The target was the PTS lactose/cellobiose transporter subunit IIA from an Erysipelotrichaceae bacterium.

Target sequence: MNKTVESSITQLIGYAGAARSNYIKAIDAVSDGEEFDKLIAEGDNWYDLAHQAHFRLLKENPEGNLNSFLLMVHAEDQLTSAETFRIIAEKIRTIVIN

Starting nanobody, numbered sequentially along the chain: QVQLVETGGGLVQAGGSLRLSCAASGRSISDYTLAWFRQAPGTEREFVALISSTGLTAYADSVKGRFVISRDNDKNMAYLQMNSLKSEDTAIYYCGAQDVYKRGKFTSEEGYDYWGQGTQVTVSS

The two are predicted to dock like this:
């Protein structure tokens, strides 16, 4: 695995984690609509960076060897985790507001 | 409506260190992502480092492991600690601020609406 692929995987995992962290903090702040919106927006910025790193990784390693495949699956799981927490945060806001 | 002023630039030998400061006024930086960009002659401004309103950071590959960005919301300041400086780090360094409600532009110059005047960093061999 070359260093560019490793860097892209590391960035993907880190940026997806940052997005998820913001979405979780948004849930904690659900009663403060301004703070909630702020945390979702920042999470989306981190998510966009994770998506860019993911796209770069797919271009740099289109075939994927076994070792990079397992790391890629883990990194993609981090993206899915972040997306899930965003959905949950918005659902909780709807429940609390209503 | 936030104003930014960079300080701490100067001449330093390769391998040396320098700390840049970005002083903000007009608004609290608690509602902003802060970033450092740099521009060498004949180039576009390139992303160096950012620190989000929640304290999370990102770095350009060329500076990762050598530069550390930080913020102090109480003092309305951001900092860029630059270690192991190289001649290719020579540039004008700009502090930028992005409103936390702005989406999808963390590492792009167009994502930042407020800029300082820049501070020159020159790394000699």

All structures and changes in binding described here were computed by a model that assessed predicted interfaces, and none was measured.

## Candidate 1: S52L and A58I

The first candidate combined S52L and A58I in CDR2 and ranked far worse than the starting design. Binder S52 had hydrogen-bonded to target E42 and rested against E42 and W46, while binder A58 also lay against W46. The variant could not be placed reliably on the target. Leucine lacks the serine hydroxyl, and either larger side chain may have crowded the tryptophan. The starting design remained the current lead.

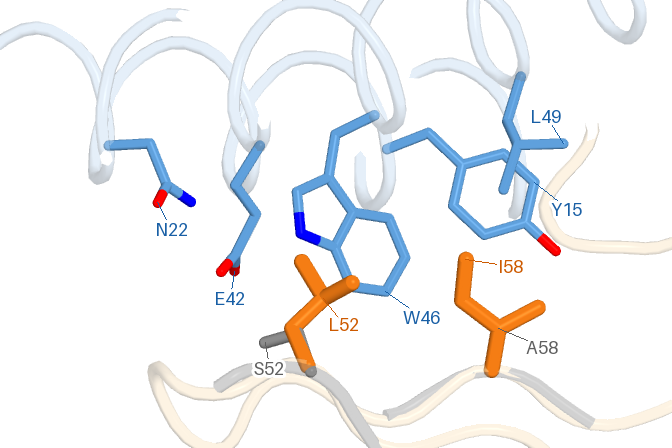
S52L and A58I are overlaid on the starting pose near target E42 and W46, with old side chains in gray, new ones in orange and target residues in blue. Throughout, dashed lines are the polar contacts of just the one model drawn; the description keeps to bonds found in a majority of the models.

## Candidate 2: S30I and S52N

Pairing S30I in CDR1 with S52N in CDR2 gave a far poorer predicted binder. Binder S30 had only grazed target K38, whereas S52 had engaged both E42 and W46. No dependable complex emerged. Asparagine can form hydrogen bonds but may have been too long for the space serine occupied, although a contribution from S30I could not be excluded.

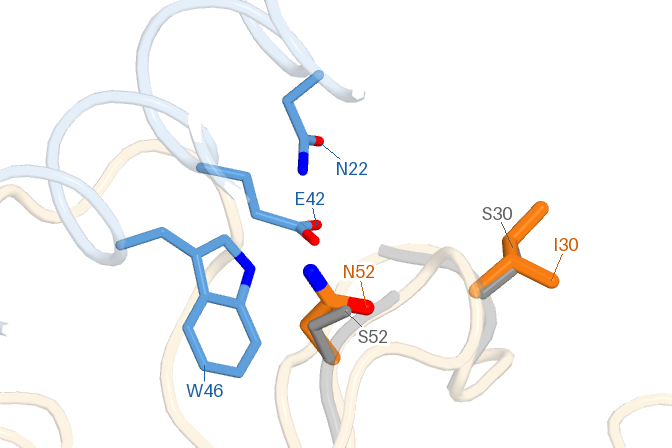
S52N and S30I are superimposed on the starting pose, with target N22, E42 and W46.

## Candidate 3: D31Y and S52Y

With D31Y in CDR1 and S52Y in CDR2, predicted affinity decreased sharply. Binder D31 had formed a salt bridge with target K38, which an uncharged tyrosine cannot reproduce, and S52Y introduced a large ring where serine had fitted beside target E42 and W46. The binding mode became uncertain, and either lost charge or added bulk could have been responsible.

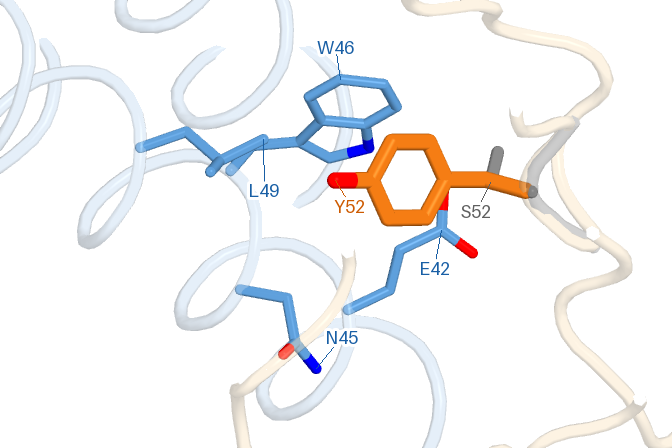
S52Y is laid onto the starting pose beside target E42, N45, W46 and L49.

## Candidate 4: Y101W and G104D

The CDR3 substitutions Y101W and G104D together ranked worse than the current lead. Binder Y101 had hydrogen-bonded to the backbone of target E34 and leaned on D37 and K38, while the backbone of binder G104 had bonded to target N45. The nanobody now adopted a different pose, in which neither new residue kept a stable contact. The loss of the tyrosine hydroxyl, or an added negative charge near an already acidic surface, may have prompted the shift.

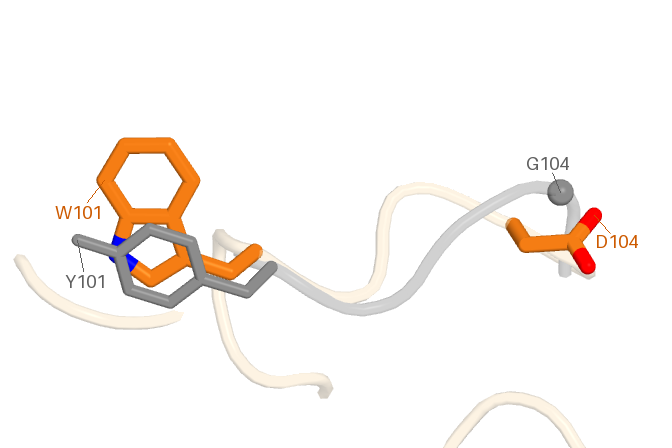
Y101W and G104D are shown with the earlier binder laid onto the new pose, where no target residue is near enough to be drawn.

## Candidate 5: L56F and R103W

Introducing L56F in CDR2 and R103W in CDR3 made the modelled interaction much weaker. Binder L56 had sat against target A18 and W46, and binder R103 had formed a salt bridge with target D44. The model found no convincing arrangement for the variant. Removing a positive charge that complemented the acidic helix was a plausible cause, as was a poor fit of the rigid phenylalanine ring.

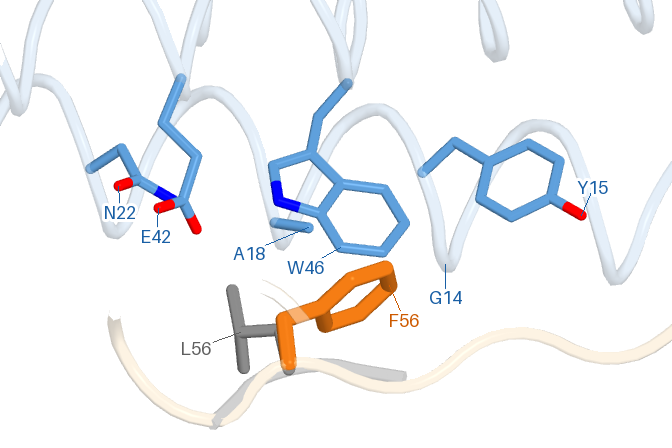
L56F is overlaid on the starting pose among target residues including A18, N22 and W46.

## Candidate 6: L56V and Y101T

L56V in CDR2 and Y101T in CDR3 were jointly predicted to be strongly deleterious. Both shortened side chains that had touched the target, the leucine at A18 and W46 and the tyrosine at E34, D37 and K38. Threonine probably could not match the reach of the aromatic ring, but without a trustworthy pose the new contacts were unknown.

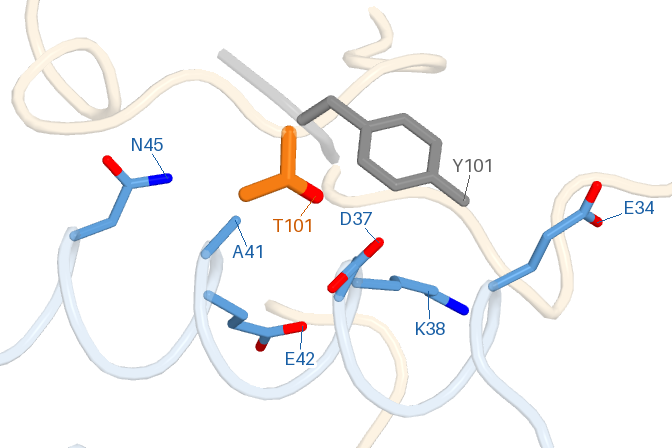
Y101T is shown with target residues including E34, D37, K38 and A41.

## Candidate 7: L56K and G104M

The candidate carrying L56K in CDR2 and G104M in CDR3 ranked far worse, and its position on the target was unresolved. Lysine brought a charge to a site that had faced the largely nonpolar target residues A18 and W46. Methionine added a long side chain where the binder backbone had approached target N45. Either change could have disturbed the fit.

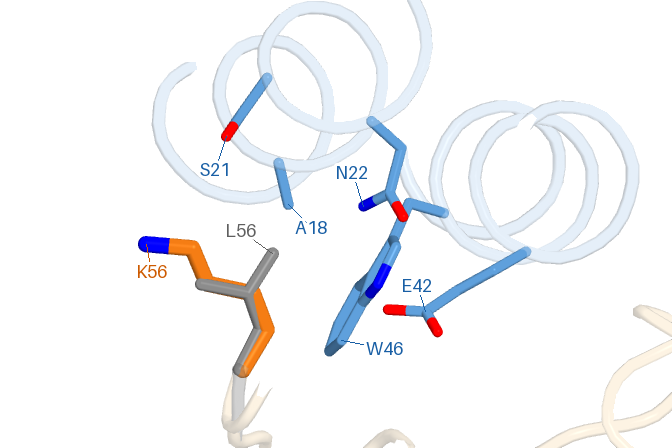
L56K is superimposed on the starting pose near target A18, S21, N22, E42 and W46.

## Candidate 8: Y101Q and G104L

Predicted affinity decreased steeply when Y101Q and G104L were made together in CDR3. Glutamine is polar but lacks the flat ring that had covered target D37 and K38, and leucine may have been difficult to accommodate in the loop beside target N45. These explanations remained tentative because the complex could not be modelled with confidence.

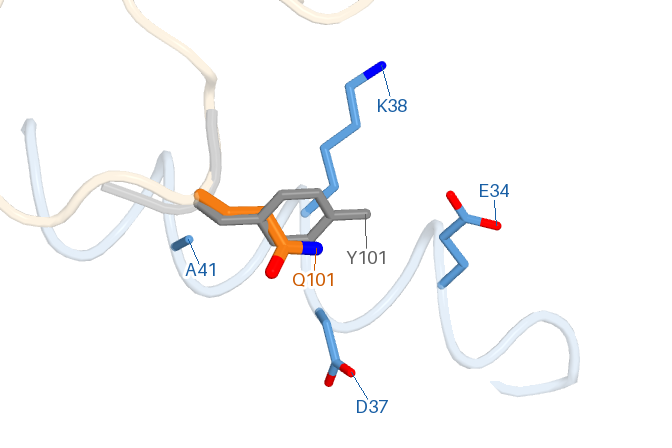
Y101Q is shown beside target E34, D37, K38 and A41.

## Candidate 9: L56V and F106P

L56V in CDR2, this time with F106P in CDR3, produced a much poorer predicted binder. Both original residues had contacted target W46, and binder F106 had also spanned N45 and L49. No reliable pose was obtained. Proline offers far less nonpolar surface than phenylalanine and restricts the backbone, so it may have distorted CDR3, although its effect was not separated from that of valine.

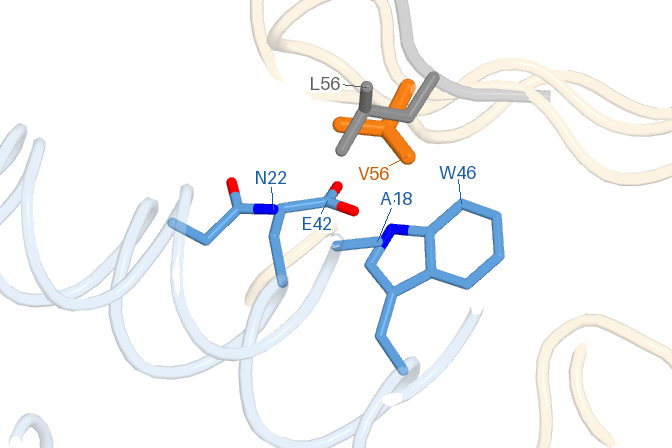
L56V is shown with target A18, N22, E42 and W46.

## Candidate 10: A58I and K102L

The modelled interaction became far weaker with A58I in CDR2 and K102L in CDR3, and no clear binding mode remained. Binder A58 had lain against target W46, where a branched isoleucine may not have fitted. Binder K102 had bonded to target N45 through its backbone, which leucine could also do in principle, so that contact offered no obvious explanation.

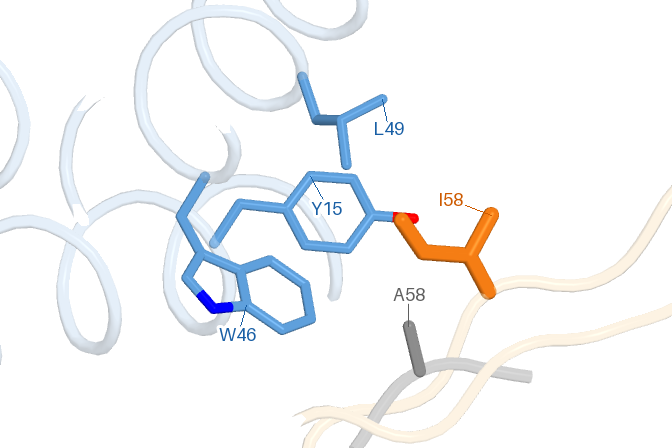
A58I is shown next to target Y15, W46 and L49.

## Candidate 11: Y101W and F106P

Combined in CDR3, Y101W and F106P ranked far worse than the starting design, which was still the current lead. The substitutions altered the loop's hold on target E34, D37 and K38 at one end and on N45, W46 and L49 at the other. The model could not settle on a placement, perhaps because both anchoring points were disturbed at once.

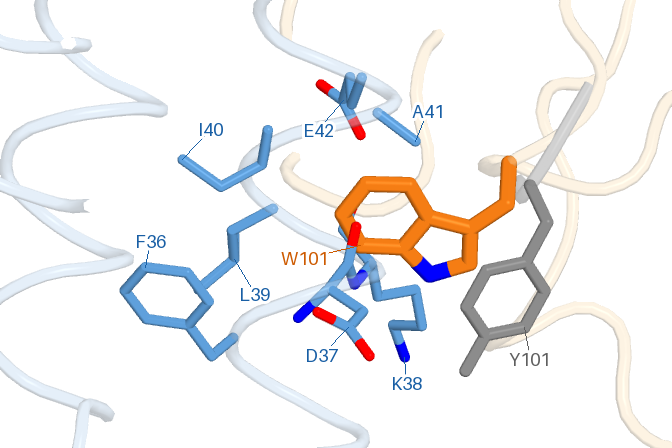
Y101W is laid onto the starting pose along target residues F36 to E42.

## Candidate 12: G104T and F106M

The CDR3 pair G104T and F106M ranked better and became the current lead. Binder M106 retained the packing of phenylalanine against target N45, W46 and L49, as suits a flexible, hydrophobic side chain. T104 only brushed N45 and lacked the backbone hydrogen bond that glycine had made.

Contacts also changed elsewhere. Binder K102 lost its backbone bond to target N45, while binder V100 gained one and ceased to pack against target K38. Binder Y101 gained contact with target A41, and binder S30 formed a backbone hydrogen bond to K38. The predicted gain may therefore have come from a resettling of the loops, and it could not be assigned to either substitution alone.

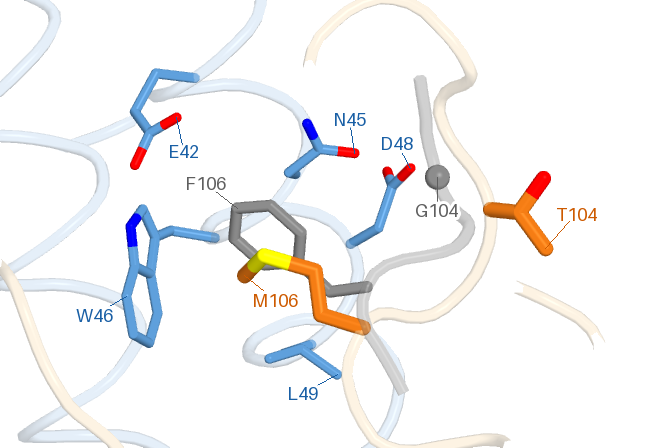
F106M and G104T are shown with target E42, N45, W46, D48 and L49.

## Candidate 13: L56I and K105Y

Adding L56I in CDR2 and K105Y in CDR3 to the current lead increased predicted affinity, and both were carried forward. Binder I56 touched target A18 and W46, as leucine had. Binder K105 had lain against target L49 and Q52 and hydrogen-bonded to the latter, but its positive charge was close to that of target R56. Y105 gave up the hydrogen bond while extending the packing to target D48. Relief of charge repulsion and a broader contact surface were the likeliest explanations, although isoleucine may also have contributed.

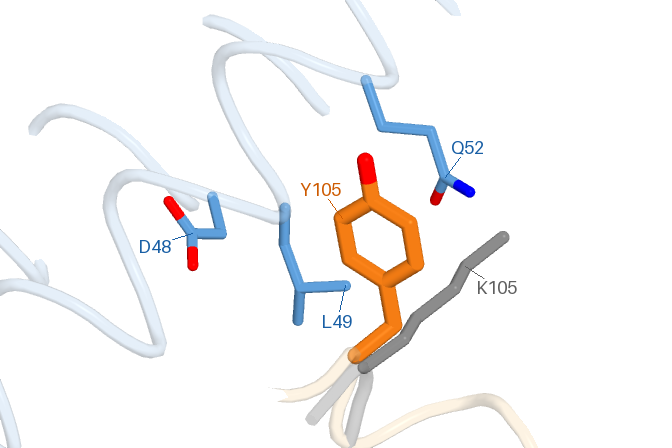
K105Y is shown against target D48, L49 and Q52.

## Candidate 14: S53T and I56S

The CDR2 substitutions S53T and I56S were together predicted to be neutral and were not retained. Binder T53 preserved the backbone and side-chain hydrogen bonds of serine to target E42 and added contact with K38. Binder S56 still touched target W46 but no longer reached A18. A small gain may have offset a small loss, or neither mattered much. In this setting, position 56 did not require a large hydrophobic residue, which suggested that the earlier L56V candidates had suffered mainly from their partner substitutions.

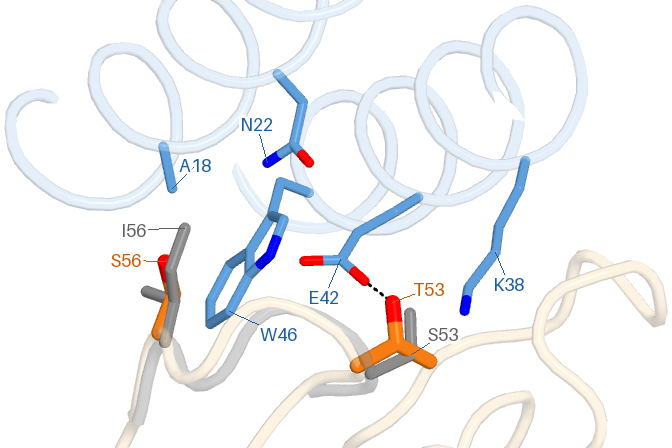
S53T and I56S are shown with target A18, N22, K38, E42 and W46.

## Candidate 15: T33V and S53T

With T33V in CDR1 and S53T in CDR2, predicted affinity was essentially unchanged, and the current lead was kept. Neither threonine nor valine at binder position 33 made lasting contact with the target. Binder T53 again maintained the bonds to target E42 and reached K38, suggesting that its hydroxyl served as well as that of serine and that the extra methyl group added little.

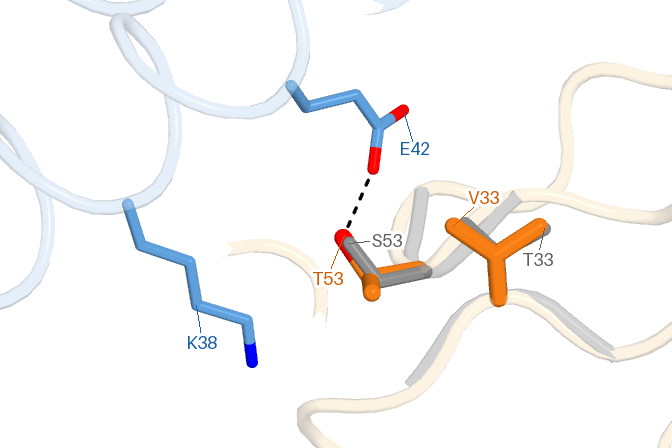
S53T and T33V are shown with target K38 and E42.

## Candidate 16: L50Y and T57V

L50Y and T57V, both in CDR2, yielded a far poorer predicted binder than the current lead. Binder L50 had rested against target W46, which binder T57 had only skimmed. The variant had no well-defined pose. The larger tyrosine may have crowded the tryptophan, although the loss of the threonine hydroxyl could also have affected the loop.

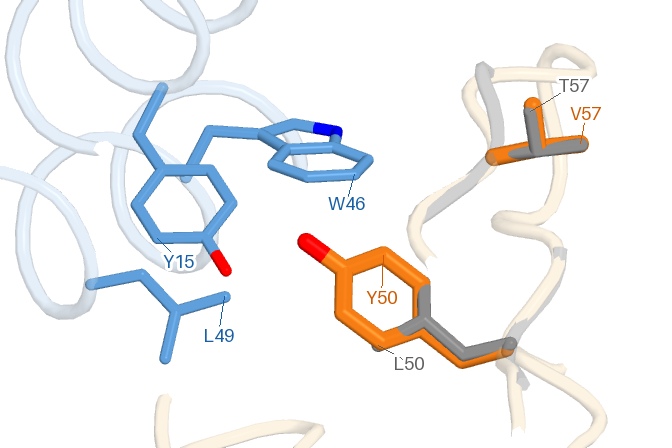
L50Y and T57V are overlaid on the current lead's pose near target Y15, W46 and L49.

## The final design and the target's preferences

Candidate 13 was the best design overall. It carried L56I, G104T, K105Y and F106M, ranked far better than the starting nanobody and had a confidently predicted interface.

Final sequence: QVQLVETGGGLVQAGGSLRLSCAASGRSISDYTLAWFRQAPGTEREFVALISSTGITAYADSVKGRFVISRDNDKNMAYLQMNSLKSEDTAIYYCGAQDVYKRTYMTSEEGYDYWGQGTQVTVSS

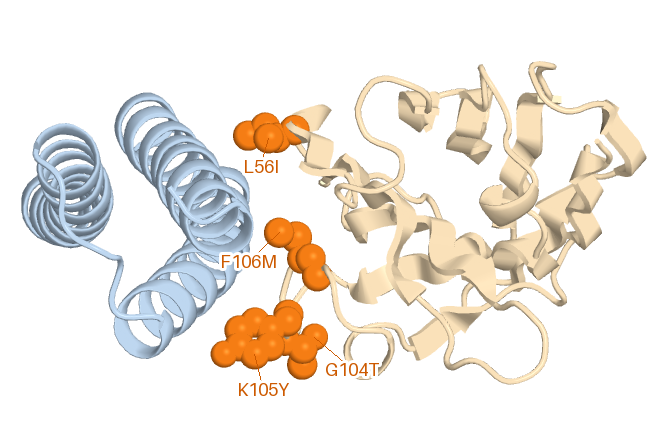
The whole final complex is shown with the target in pale blue, the binder in pale orange and the side chains that differ from the start as orange spheres.

The predictions favored a binder that gripped the helical surface around target E42, N45, W46 and L49, although the paired substitutions left each individual preference an inference. Target E42 was served by small hydroxyl-bearing residues at binder positions 52, 53 and 54, with serine or threonine accepted at 53. Target W46 was surrounded by binder L50, S52, I56, A58 and M106. Position 56 tolerated serine, whereas every candidate that enlarged position 50, 52 or 58 ranked far worse.

In CDR3, the favored arrangement kept tyrosine at 101 against target K38 and A41, with a backbone hydrogen bond from binder V100 to target N45. It combined threonine at 104 with a hydrophobic methionine at 106 and placed an uncharged aromatic residue at 105. Complementary charges flanked this core, with binder D31 facing target K38 and binder R103 facing target D44 and D48. On the whole, the predictions favored preserving these salt bridges and Y101, while avoiding added bulk around target W46, proline at binder position 106 and a positive charge near target R56.